User: The target is a DUF4406 domain-containing protein.

Target sequence: MKIYISGKISGTDLTETRKRFAAVAKVMKRLGVEPVNPLENGLSEHDSWEAHMLKDIADLLQCKAIYMLQGWQESKGARIEYYIATKKRMPIMYEVEQAMISENE

Starting binder: EEEEEEEDKLFEYLMPKLTRLYSKFFKRIAKKAKKKGGKPKDIFDVMDEDDKKEFKELNEEMQRMKKRFGDEKFDILKLNIYINLEILLDSQ

Here is the predicted structure of the unmutated complex.
Amino acid sequence: MKIYISGKISGTDLTETRKRFAAVAKVMKRLGVEPVNPLENGLSEHDSWEAHMLKDIADLLQCKAIYMLQGWQESKGARIEYYIATKKRMPIMYEVEQAMISENE
Amino acid sequence: EEEEEEEDKLFEYLMPKLTRLYSKFFKRIAKKAKKKGGKPKDIFDVMDEDDKKEFKELNEEMQRMKKRFGDEKFDILKLNIYINLEILLDSQ
């Protein structure tokens, strides 16, 4: 079962954001599911927003479910992904409490 | 079609609420276990009567979700609870 991790990336502390996505991915692997982390898709800051979004949507469409991180409502990309999941009747899961306070270590 | 969308919307409304209740409950129990310097091997040792009643009510609501929405949605709900719980426990 593949689960797409969706959340706000632009305008965040990218080091902390990478840690948040990685922490969720680690838990998913431990529970026997395959995480799809858009921060590990091979694109860089030198690629356009549109290139990122196109790759992200392609990856999302290969997933069984989507997992929404806290703060996703403030992200245009995450809202687009949420909309697609809704229209495809993809199961939508949620981070319900941001248990991690800034992971600076 | 429209009825399926309404069913999905109801599940989407209820599922995170129940997940949050489980997360808050176990966060409080984990703090109790930590304060006693104990290992969280048996969380029932630190649960008082009100805690046990709350846990029972959560499990009853969990069963109502299974009966209401069926096994497939129930599996998604369980997975959501486990993901959130594991992230919480990793941060303790």

Expert: Every structure and binding effect described here comes from a prediction model rather than a laboratory experiment.

User: The first round mutates the binder with L79I and D90S. What happens?

Expert: Computed binding goes down sharply. In the binder's third helix, I79 keeps leucine's contacts with the target's V33 and M93 and adds M1, but S90 loses the salt bridge to target R30. That lost charge pair may contribute, though the two mutations can't be judged separately.

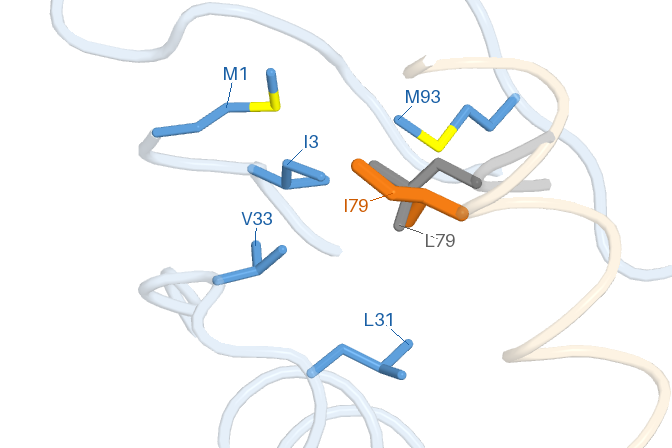
L79I near target V33 and M93, with the old side chain gray, the new one orange and target residues blue. Dashes in these pictures mark polar contacts in a single prediction; the text follows the consensus of the predictions, so the two can differ.

User: What about L79M with N84Y?

Expert: This pair is expected to be a much weaker binder than the starting design, which remains the template. M79 adds a contact with target L31. Y84 still lies against target V96 but lacks asparagine's hydrogen bonds to the backbone of Y94 and V96. The binder's first helix also loses contacts there, so the bulky ring may be disturbing the fit.

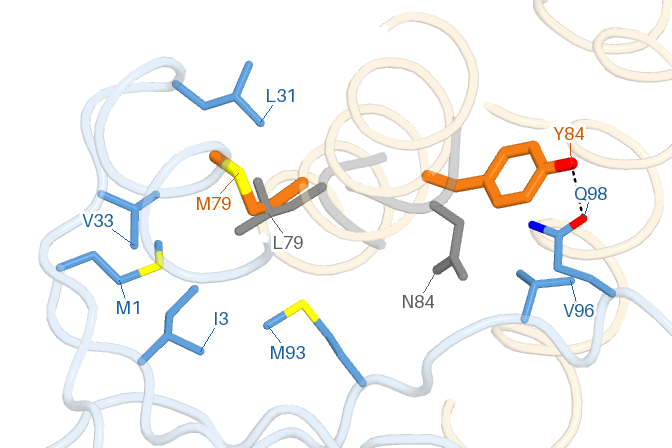
L79M and N84Y with target L31, V33, M93 and V96.

User: And E72I with I87S?

Expert: The prediction is essentially unchanged, so the template stays. Position 72 has no lasting target contact either way. I87 rests on target V24 and V27, while the small serine only grazes V27. New contacts, from binder I83 to target L31 and binder N84 to target Y67, may compensate.

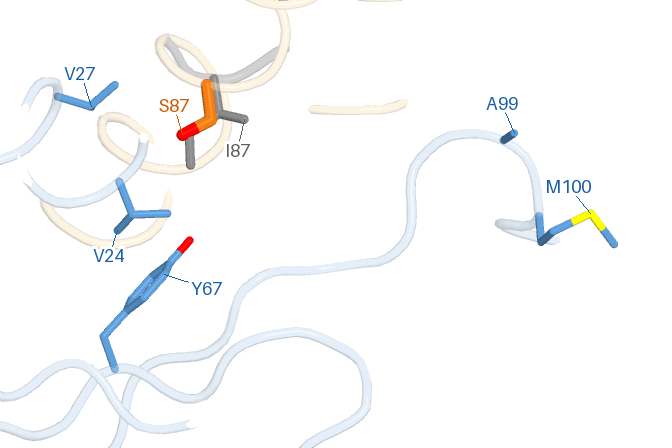
I87S beside target V24 and V27.

User: How do E4D and L79F fare?

Expert: They come out behind in the prediction. D4, in the first helix, preserves the salt bridge to target R89. F79 keeps target V33 but trades M93 for M1, so the ring may suit this hydrophobic patch less well than leucine.

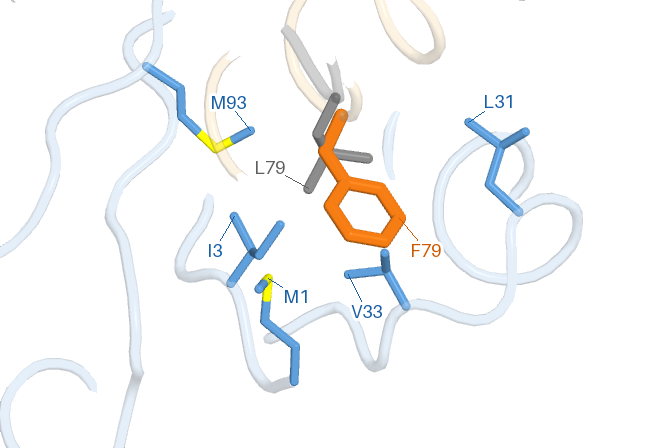
L79F among target M1, V33 and M93.

User: What do E4Q and N80L do?

Expert: The design is far less likely to bind, by the model. Q4 loses the salt bridge to target R89. L80 touches target Y67 and M93, but its side chain cannot replace asparagine's hydrogen bond to the Y94 backbone. The binder shifts and its first helix loses contact with target V96, suggesting that the lost polar contacts help position it.

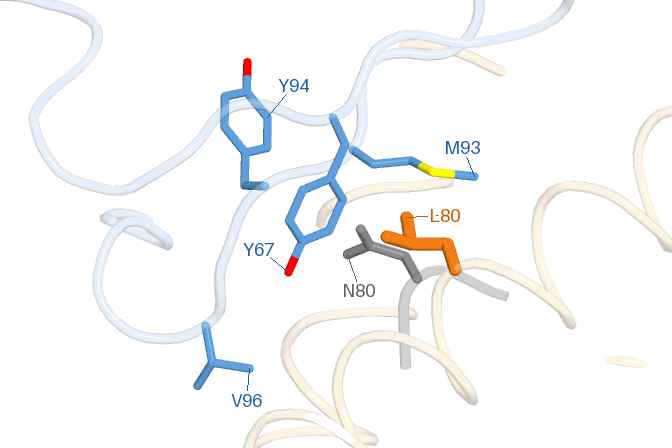
N80L with target Y67, M93 and Y94.

User: Suppose the first helix takes K24M and K27R.

Expert: Computed binding holds level, and neither mutation is kept. Neither lysine has a steady partner in this template. M24 finds none either, and R27 merely brushes target Q98 and N104.

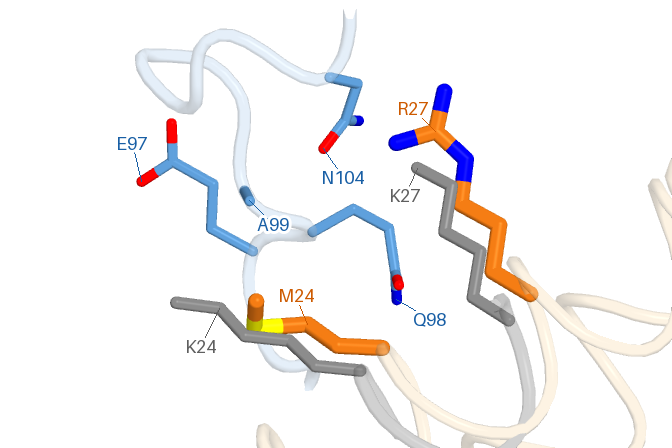
K27R and K24M near target Q98 and N104.

User: What about E5R with Y82V?

Expert: They tie with the template in the prediction and aren't adopted. Position 5 goes from no stable contact to a positive charge near the target's positive K87, with no evident net cost. Binder V82 touches target L31 as tyrosine does, so the ring seems dispensable.

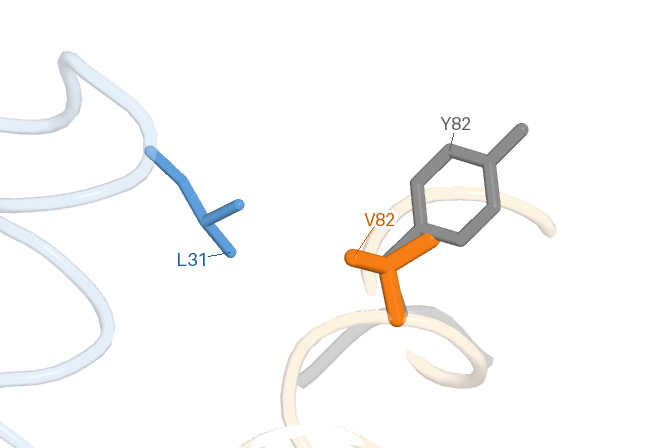
Y82V against target L31.

User: And E4P with R68K?

Expert: Again the model sees no real difference, and the template stands. Position 68, in the second helix, makes no steady target contact before or after. P4 gives up the salt bridge and hardly reaches target R89, which suggests that this bridge isn't essential.

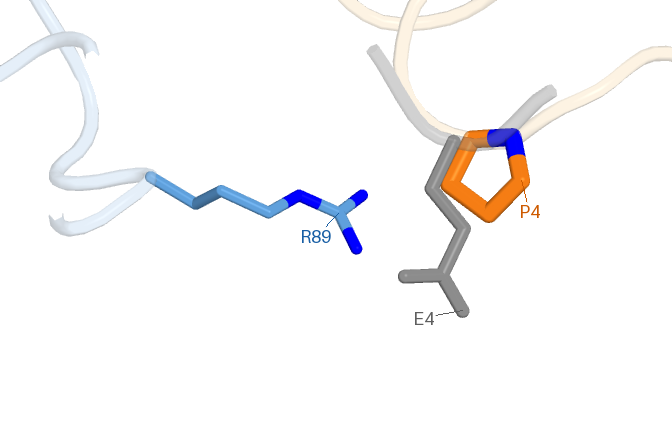
E4P next to target R89.

User: How does N84M with E86I compare?

Expert: It falls far behind in the prediction. M84 loses the backbone hydrogen bonds to target Y94 and V96. I86 retains contact with target V27 and L31 but cannot pair with R30. Both replacements for N84 appear in large predicted losses, hinting that its amide matters, though neither comes alone.

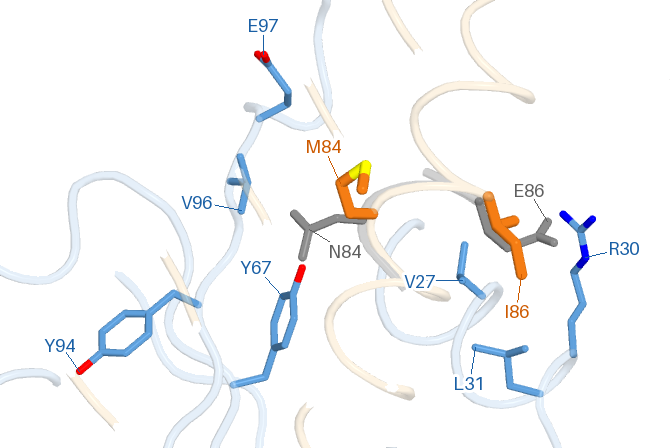
E86I and N84M with target V27, R30, L31, Y94 and V96.

User: What follows from L79Q and I83V?

Expert: The result is expected to be a weaker binder. Polar Q79 only skims target M1, V33 and M93, and the shorter V83 keeps Y67 but exchanges M28 for L31. Looser filling of this hydrophobic surface is a plausible cause.

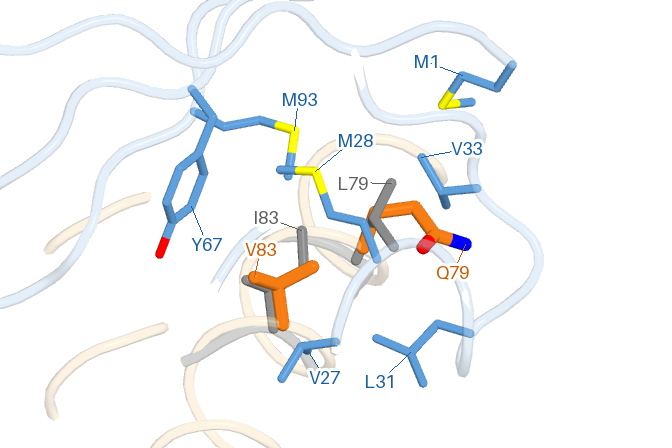
I83V and L79Q with target M28, L31, V33, Y67 and M93.

User: What if L79K and E86K go in together?

Expert: Computed binding barely moves, so the template is retained. K79 leaves target M93 and lies along M1, L31 and V33, presumably using its hydrocarbon stem. K86 keeps target V27 but puts a like charge beside R30. The contacts don't explain this tolerance, which cautions against treating L79 or E86 as indispensable.

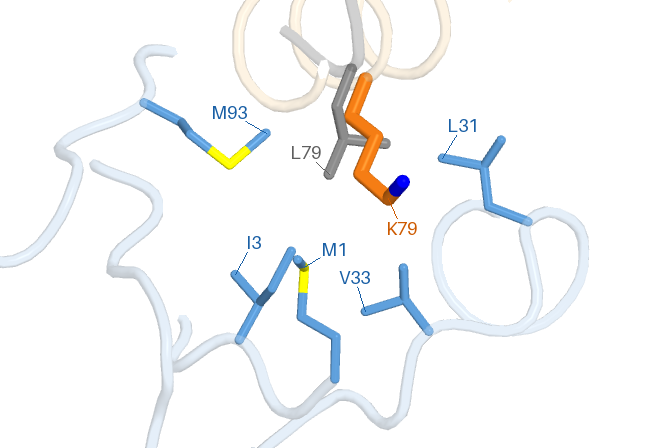
L79K near target M1, L31 and V33.

User: And E4W with I83F?

Expert: The pair is less likely to bind, by the model. W4 leans on target R89 without a salt bridge. F83 keeps isoleucine's contacts with target M28 and Y67 and adds I3, L31, V33 and M93, while binder Y82 loses L31. Touching more residues need not mean fitting better, and the ring may crowd the site.

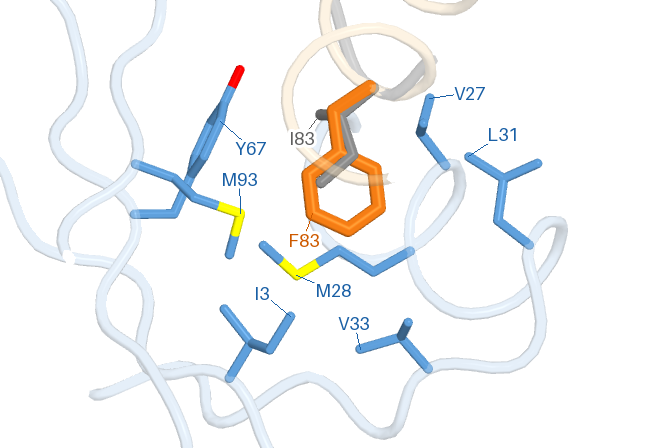
F83 from I83F among target I3, M28, L31, V33, Y67 and M93.

User: What do K24H and L88Y give?

Expert: The prediction is about even, and both are left out. Two positions without steady partners now reach the target, H24 resting on I101 and Y88 grazing Q98. These gains may be too marginal to matter, or offset by binder E86 losing target L31.

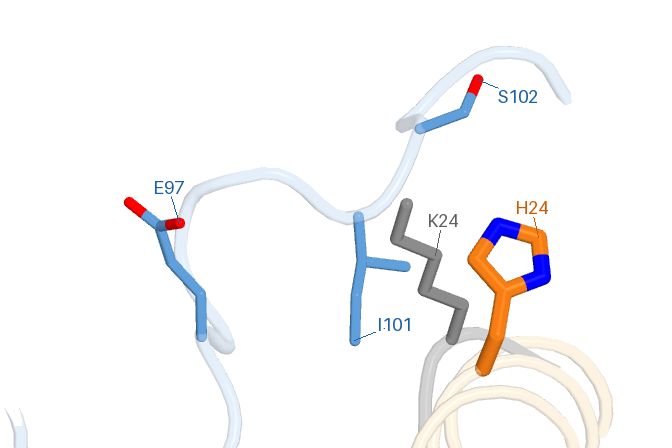
K24H beside target I101.

User: How about E12I with E86L?

Expert: Computed binding goes down. In the first helix, E12 touches target I92 and hydrogen-bonds to Y94, whereas I12 simply lies against Y94. L86 keeps target V27 and L31 without the R30 salt bridge. Since E86K is tolerated in its pairing, the lost bond at 12 is a reasonable suspect.

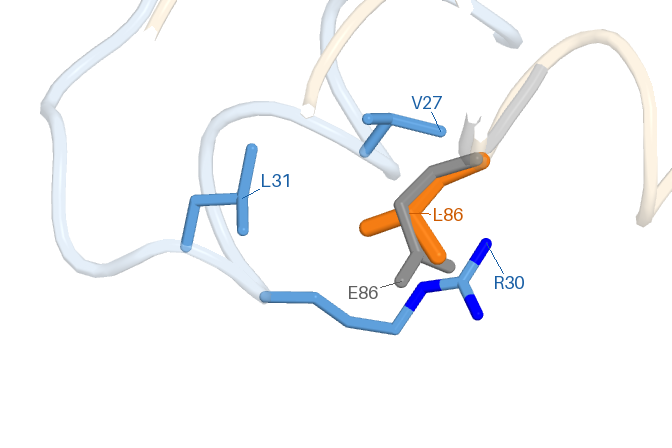
E86L with target V27, R30 and L31.

User: And D8E with Y82L?

Expert: They are expected to bind about as well as the template, which stays. The longer E8 maintains the salt bridge to target R89, and binder L82 takes over tyrosine's contact with target L31, so the chemistry is largely conserved.

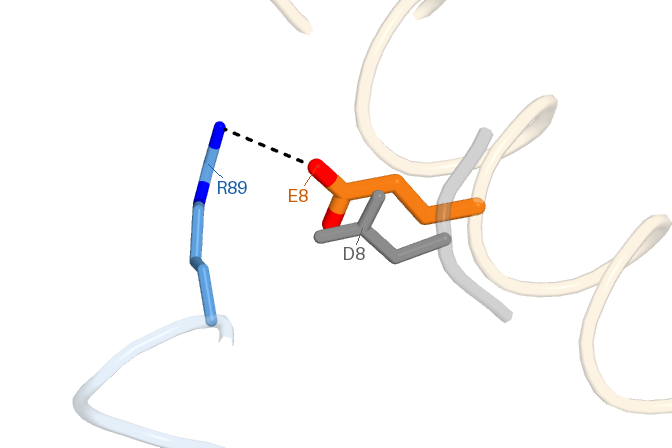
D8E next to target R89.

User: What happens with P16N and R20L?

Expert: This design comes out ahead in the prediction and becomes the template. N16 touches target Y94 as proline does. Position 20 moves from target V96 to M100 and I101, hydrophobic partners well suited to leucine. Removing a proline may also steady the first helix, where E5 gains a salt bridge to target K87 and K9 a hydrogen bond to the target's Y82. Either mutation could be responsible.

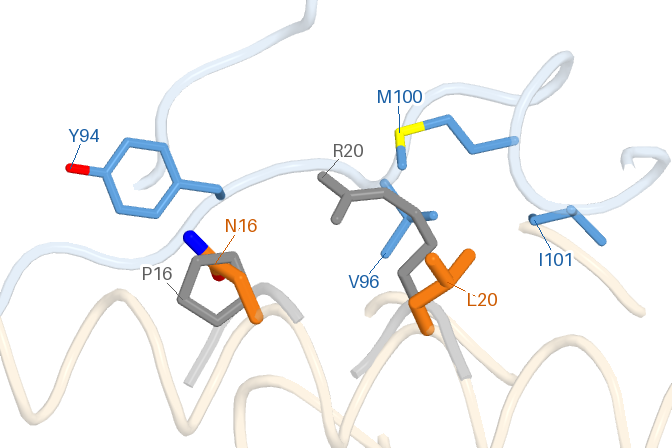
R20L and P16N with target Y94, V96, M100 and I101.

User: On that template, what do E4Y and K27P do?

Expert: They make it less likely to bind, by the model. Y4 swaps the R89 salt bridge for glancing contacts with target T86, R89 and M90. In this template K27 touches target I101, hydrogen-bonds to S102 and pairs with E105, and proline loses all of that while possibly bending the helix. Given the earlier tolerance of E4P, position 27 seems the likelier cause.

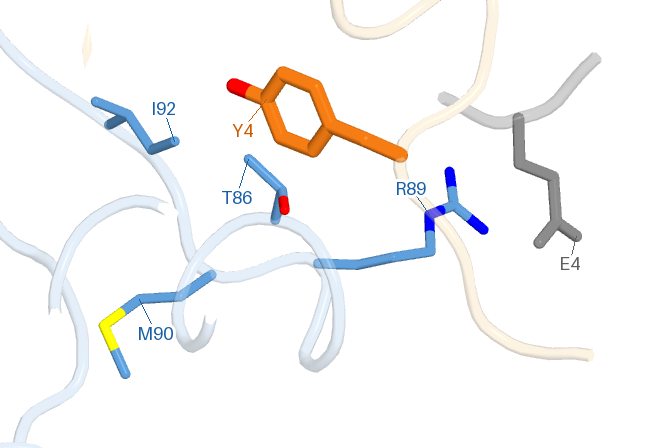
E4Y near target T86, R89 and M90, with the old binder laid onto the new pose.

User: What about Y82A with I87L?

Expert: Computed binding goes up, and both mutations join the template. Even alanine at binder position 82 reaches target L31. I87 touches only V27 in the preceding template, whereas L87 spreads across target A23, V24 and V27, and binder I83 gains V27 too. The pair may let the third helix sit more snugly against this target helix.

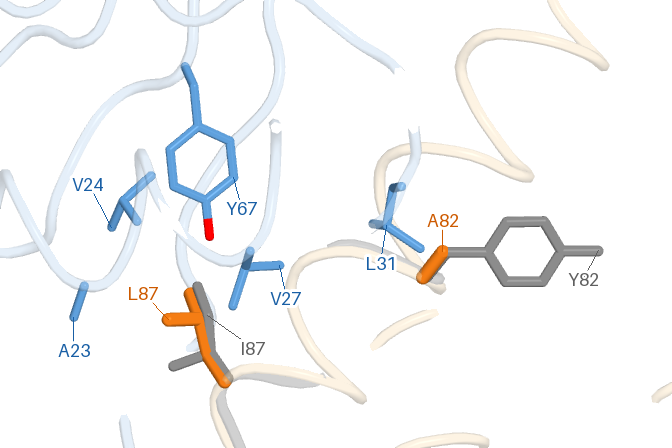
I87L and Y82A with target A23, V24, V27 and L31.

User: And E12N with E86H?

Expert: A much weaker binder is expected. The shorter N12 leaves target Y94 and hydrogen-bonds to the I92 backbone instead. H86 keeps target V27 and L31, but its salt bridge to R30 becomes a hydrogen bond. Binder K9 also loses its bonds to target Y82 and T86, so the first helix may be less well anchored.

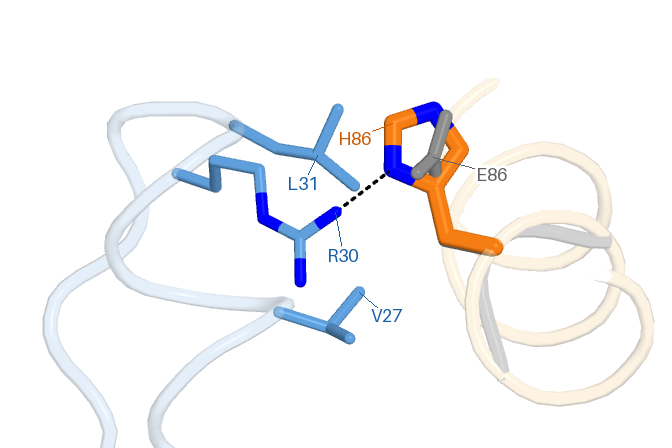
E86H beside target V27, R30 and L31.

User: Which design is best overall, and what does this target want?

Expert: The best carries P16N, R20L, Y82A and I87L. It is far more likely to bind than the start, by the model, and its predicted interface is confident.

Final binder: EEEEEEEDKLFEYLMNKLTLLYSKFFKRIAKKAKKKGGKPKDIFDVMDEDDKKEFKELNEEMQRMKKRFGDEKFDILKLNIAINLELLLDSQ

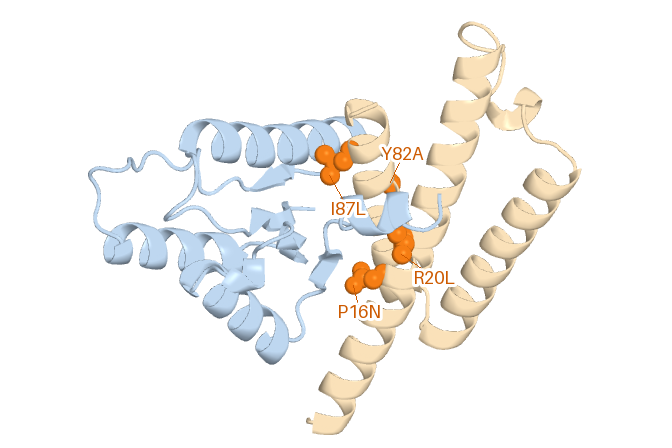
The final complex, with the target pale blue, the binder pale orange and side chains that differ from the start as orange spheres.

The predictions favor medium-sized aliphatic side chains on the third helix: I76, L79 and I83 over the target surface around M93, V33 and Y67, and L87 on A23, V24 and V27. Position 82 can be small. Alongside these, they favor asparagines at 80 and 84, whose amides hydrogen-bond to the target backbone at Y94 and, for N84, V96.

On the first helix, they favor N16 paired with a hydrophobic L20 against target M100 and I101, E12 bonding to Y94, and K27 reaching S102 and E105. Acidic residues at 4 and 8 complement target R89, and those at 86 and 90 complement R30, although the bridges at 4 and 86 can be lost without a net predicted cost.

Most mutations are seen only in pairs, so the cautions are inferences: avoid aromatic rings at 79 and 83, nonpolar or bulky replacements at 80 and 84, breaking the bond from 12 to target Y94, and proline at 27.